Substitutions in a minibinder against a Streptomycetaceae SRPBCC family protein

Target, an SRPBCC family protein or possibly one domain of it: MHRGPEATSFRAPKRCGGDERVGRDRNHYRFRTAWEIQAPPGHVYAVLERAERYPEWWPQVRRLSRTGEDSATLRIRSALPYELSVTLRPVRRDPAAGILQIRMSGDMDGWARWAIGPGSAAGTSVVFEQEVEVNKRLLRVCAVPGRPLFIANHRLMMRSGLRGLRALLERGLDEE

Starting binder, 63 residues: MLDPLFMTPEEARGFADKKDFSPENREKMERFIERLSEKYGDIFELDEDELQEFLDLLEEALQ

The site centred on a helical stretch of the target, with nonpolar P148, L149, I151, A152 and L156 and basic R147, R155, R159 and R163. It also took in the loops A79–P81 and V141–P145 and the strand residues R30 and R32. All structures and outcomes here were computed rather than measured, and experiments might disagree. Each variant was compared with its parent, the best design up to that point.

1. L51M was predicted to make the binder more potent than the starting design. The start had no reliable placement on the target, whereas the variant docked with M51, in binder helix 3, against target R155. Flexible methionine may have fitted along the arginine's nonpolar stem, although that contact alone did not explain the gain. L51M was carried forward.

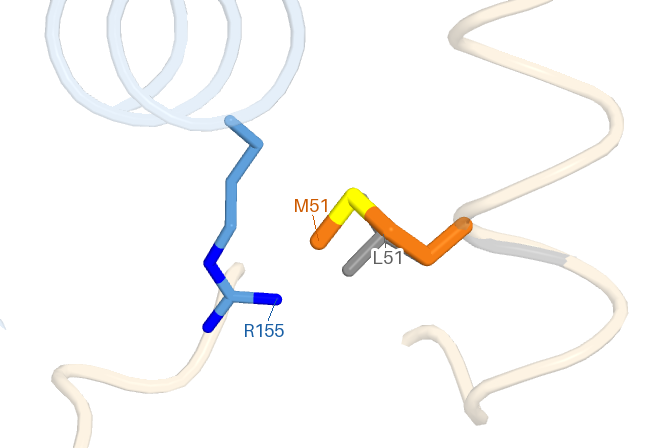
L51M beside target R155, with the old side chain (gray) overlaid on the new pose, the new side chain orange and the target blue. Dashes in these pictures mark polar contacts in a single prediction; the text counts only contacts that most of the models share.

2. With K19M and F54Y introduced, the computed verdict was essentially no change. In binder helix 1, K19 had made no lasting contact, and M19 reached target A79. In helix 3, F54 had rested on target A152, while Y54 only grazed A152 and L149. The binder shifted, its F15 trading target P148 for A152 and N153 and its E11 leaving target P145. Gains and losses may have cancelled, and the parent was retained.

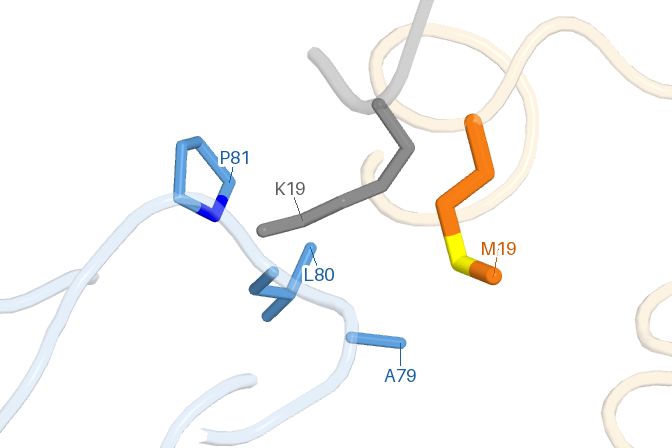
K19M with target A79, L80 and P81.

3. Per the model, F6I probably boosted affinity. This binder loop position only brushed target P148 with either side chain, so the effect was presumably indirect. Binder F15 gained contact with target A152, binder E48 formed a salt bridge with R155, and binder L62 met R77, while binder D3 lost a backbone hydrogen bond to R155. F6I was kept.

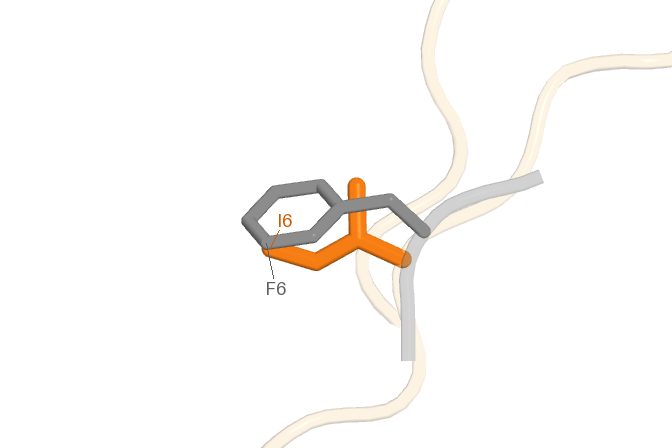
F6I, with no target residue near enough to be drawn.

4. Where K19L and Q52E were made, predicted affinity climbed sharply. Unlike the lysine, L19 settled against target L80. In helix 3, Q52 had hydrogen-bonded to target R159; E52 kept the backbone hydrogen bond and formed salt bridges with both R155 and R159. Binder L5 and L58 also gained target A152 and L156, respectively, as binder L62 left R77. Leucine suited the nonpolar loop and glutamate the arginines, but this variant did not separate their contributions. Both were carried forward.

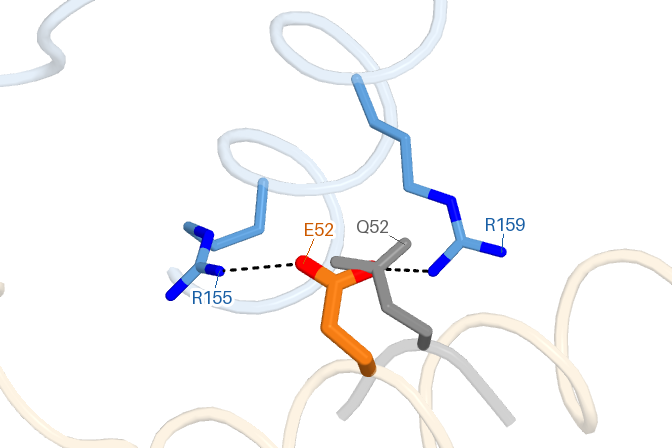
Q52E with target R155 and R159.

5. L58F with E59K was predicted to leave the binder far less potent. In the parent, both helix 3 residues lay against target L156, and E59 paired with R159 and R163. The variant could not be placed with confidence. Lysine may have been repelled by the arginines, or phenylalanine may have been too bulky. Neither was kept.

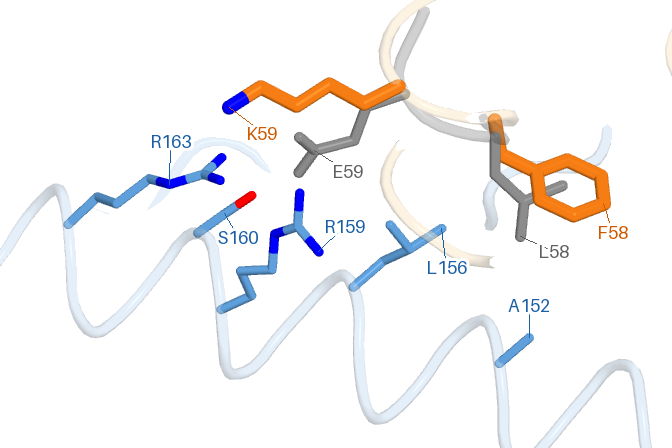
L58F and E59K overlaid on the parent's pose, with target L156, R159 and R163.

6. With D3W and K18M, the modelled verdict was impaired binding. D3, in the binder's opening loop, had skimmed target R30, R147 and I151, while W3 lay against R30 and hydrogen-bonded to its backbone. In helix 1, position 18 exchanged target L80 for P81 and L149, and elsewhere binder M7 lost P148. These contacts did not clearly explain the decline. The parent stood.

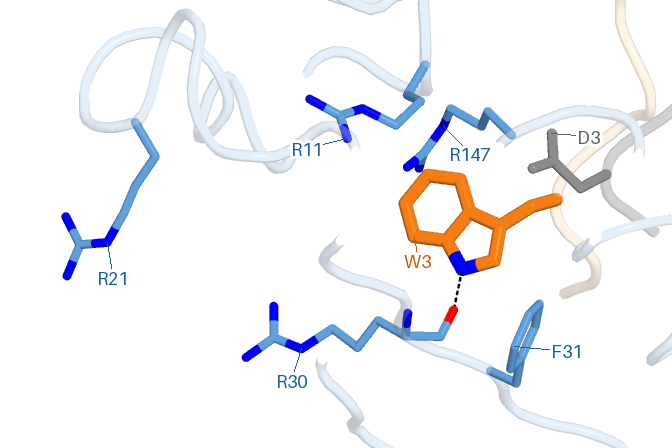
D3W with target R30, F31 and R147.

7. According to the model, L55Y probably lowered affinity by a large margin. L55, in helix 3, had nestled against target R155, L156 and R159. Tyrosine kept these and added A152, but the binder moved: its L5 lost A152, and its E48 and M51 both lost R155. The larger ring probably displaced the surrounding interface. L55 was retained.

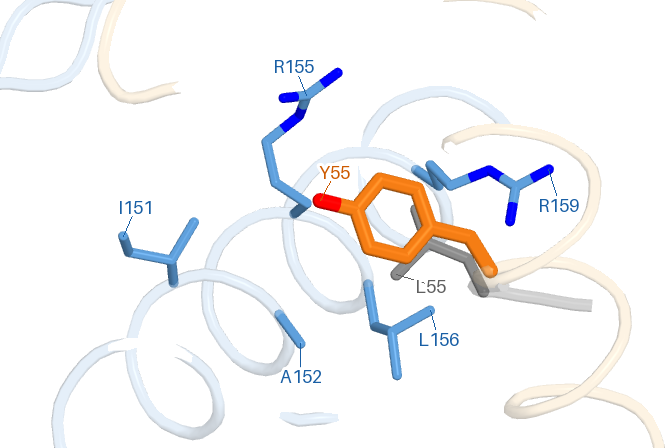
L55Y with target A152, R155, L156 and R159.

8. Where G14D was made, computed affinity fell steeply. G14, in helix 1, had just reached target V144, and aspartate found no stable partner. Binder E11 lost target P145 and binder F15 lost P148 and A152, although binder K18 and F54 picked up P145 and A152, respectively. A charged side chain probably fitted poorly beside this nonpolar loop. The glycine stayed.

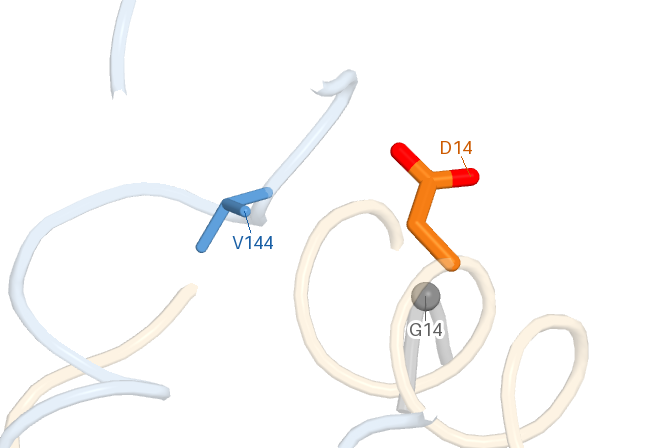
G14D with target V144.

9. D3L with L5N was expected to render the binder far less potent. In the parent's opening loop, D3 touched the target only lightly, but L5 covered target P148, I151 and A152. The variant had no dependable binding pose. Putting polar asparagine on that hydrophobic patch was a plausible cause, though D3L may have contributed. Both were dropped.

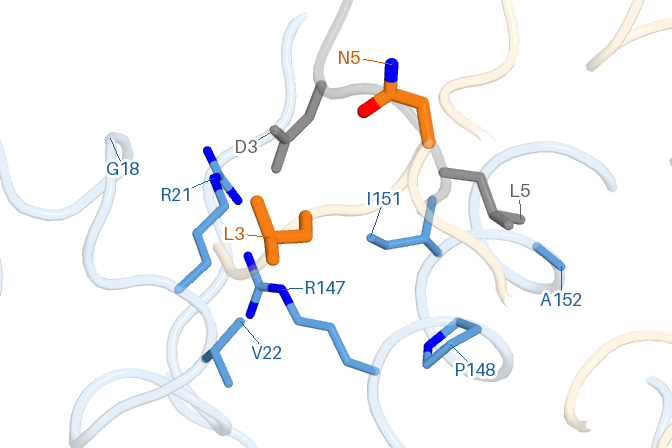
D3L and L5N overlaid on the parent's pose, with target R147, P148, I151 and A152.

10. With F15N and F54S, the predicted verdict was severe impairment. Binder F15 had spanned target P148, L149 and A152 from helix 1, whereas F54 only grazed A152. With both rings replaced by small polar groups, the binder no longer docked convincingly. The old contacts pointed toward F15, but F54 might also have supported the binder's own fold. The parent was kept.

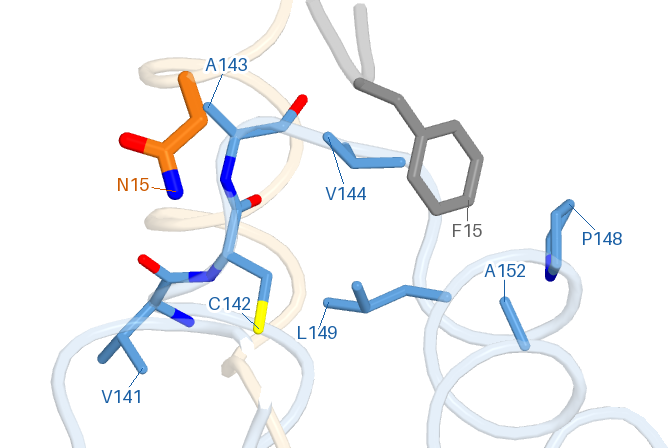
F15N overlaid on the parent's pose, with target V144, P148, L149 and A152.

11. Per the model, the reversion M51L probably left affinity about the same. Leucine lay against target R155 as methionine had, and binder L55 gained target A152. Methionine's advantage in variant 1 thus seemed to depend on the background, since either side chain served in this one. M51 remained in the parent.

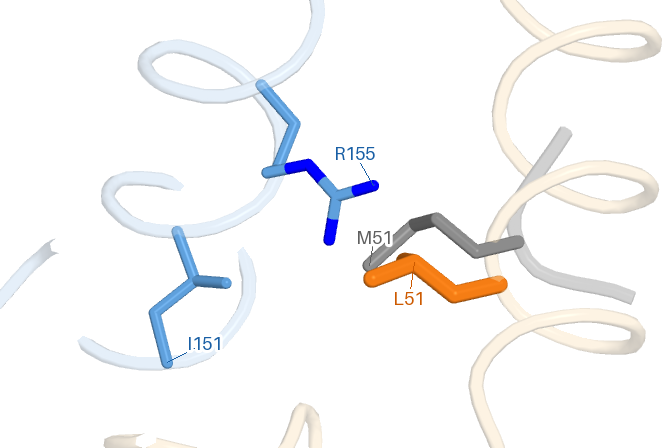
M51L with target I151 and R155.

12. Where D3W and E11L were made, predicted affinity dropped greatly. Binder D3 had made only glancing contacts and E11, in helix 1, had leaned on target P145; the variant had no reliable placement. Every variant replacing D3 had fared worse, perhaps because an acid suited the nearby target R30 and R147, but each also carried a second substitution. Neither change was adopted.

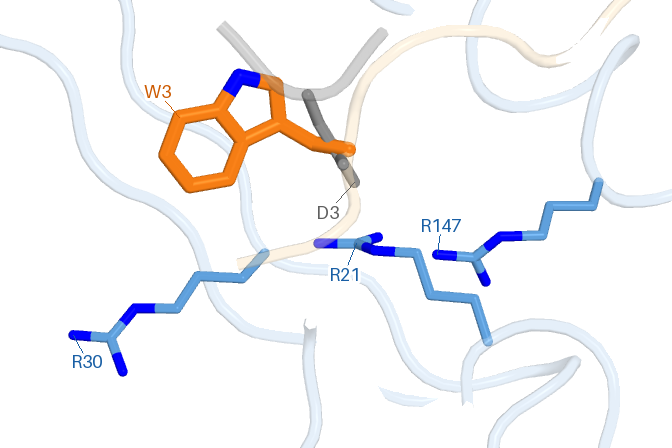
D3W overlaid on the parent's pose, with target R21, R30 and R147.

13. L19V was predicted to make the binder much less potent. L19 had sat against target L80, while the shorter valine scarcely reached A79 and L80. Binder F15 also lost target P148 and A152, and binder L58 lost L156. Leucine's reach probably helped seat helix 1, and valine's weaker helix preference may have added to the cost. L19 was retained.

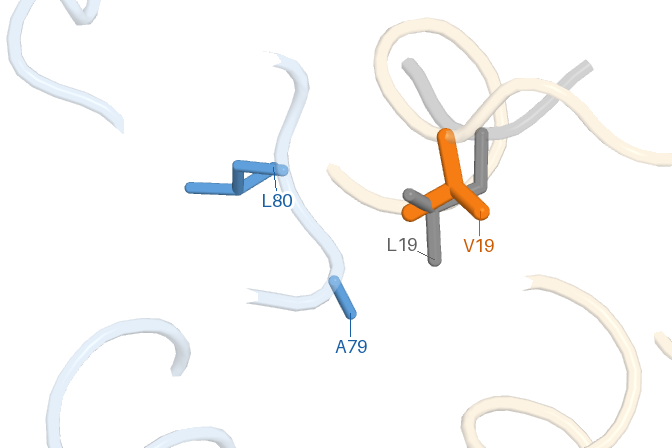
L19V with target A79 and L80.

14. With D56E, the computed verdict was little or no change. D56, in helix 3, had formed a salt bridge with target R159, and E56 held no persistent contact. That bridge may have been dispensable because binder E52 and E59 also engaged R159. The parent was unchanged.

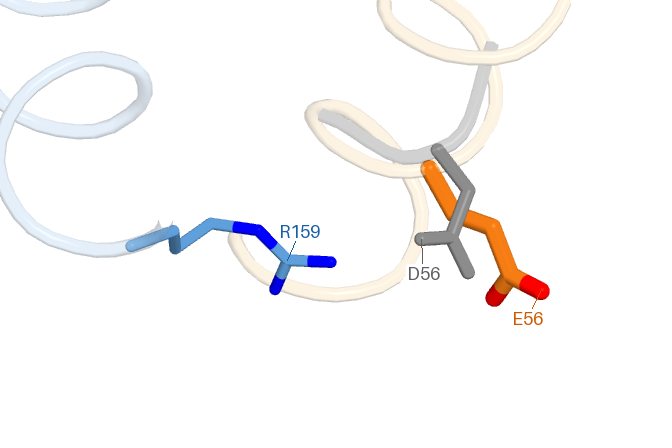
D56E with target R159.

15. By the model's estimate, E48P with E59M probably lowered affinity greatly. In helix 3, P48 lost the salt bridge to target R155, and M59 stayed on L156 but lost the bridges to R159 and R163. Binder M1 gained target R32. The missing charge pairs were a likely cause, although proline may also have altered the helix, and neither substitution was tested alone. Both were discarded.

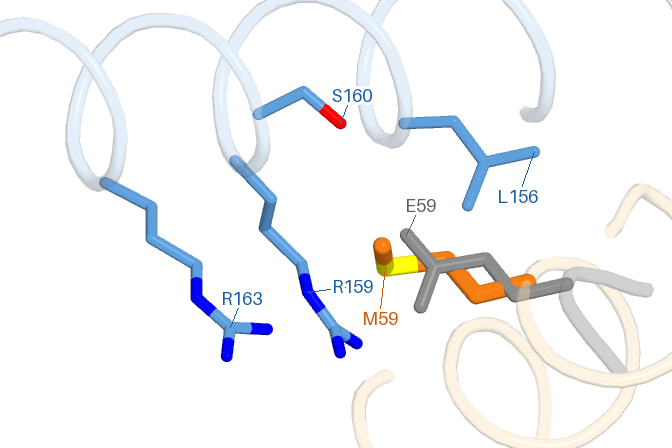
E59M with target L156, R159 and R163.

16. Where L2I and K18Y were made, predicted affinity rose. In the opening loop, I2 kept leucine's contact with target R32 and added R30. In helix 1, K18 had touched target L80, whereas Y18 lay against P81 and V141, its broad ring perhaps suited to spanning the two loops. Binder D3, D17 and E59 gained packing with target R30, C142 and R159, respectively, and binder M7 lost P148. The benefit could not be assigned to either substitution, and both were kept.

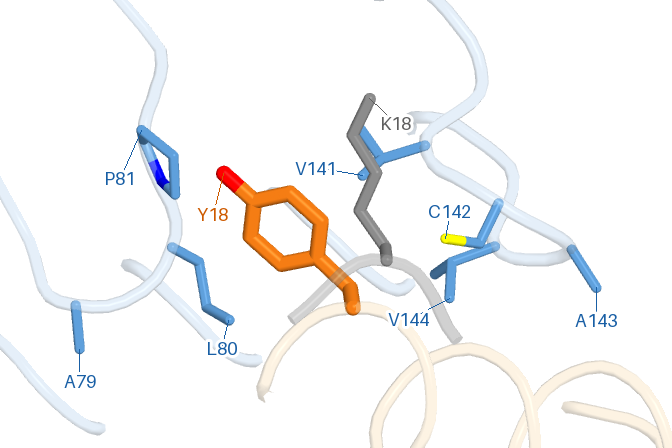
K18Y with target L80, P81, V141 and C142.

Variant 16 was the best design overall and was predicted to bind far better than the start. It carried L2I, F6I, K18Y, K19L, L51M and Q52E.

Final binder: MIDPLIMTPEEARGFADYLDFSPENREKMERFIERLSEKYGDIFELDEDEMEEFLDLLEEALQ

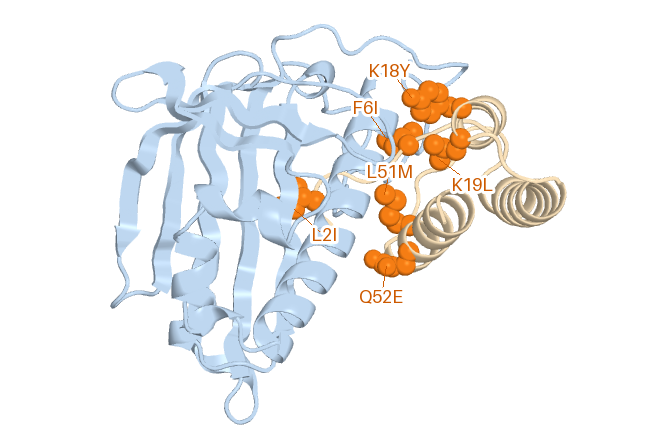
The final complex, with the target pale blue, the binder pale orange and side chains that differ from the start as orange spheres.

The predictions favored a binder with an acidic helix 3 and a hydrophobic face formed by helix 1 and the opening loop. Binder E48, E52 and E59 met the target's R155, R159 and R163, with a leucine at binder position 55 among them. Position 51 accepted methionine or leucine once the interface was established, and position 56 accepted either acid. Binder L5 and F15 covered the nonpolar patch around target P148 and A152, L19 reached target L80, and G14 left room beside target V144. Isoleucine was preferred to phenylalanine at binder position 6, and I2 and Y18 were favored as a pair.

The predictions disfavored a bulky tyrosine at binder position 55, a charged aspartate at 14 and a shorter valine at 19. On the weaker evidence of paired substitutions, they also argued against making L5 or F15 polar and against giving up the acids at binder positions 3, 11, 48 and 59.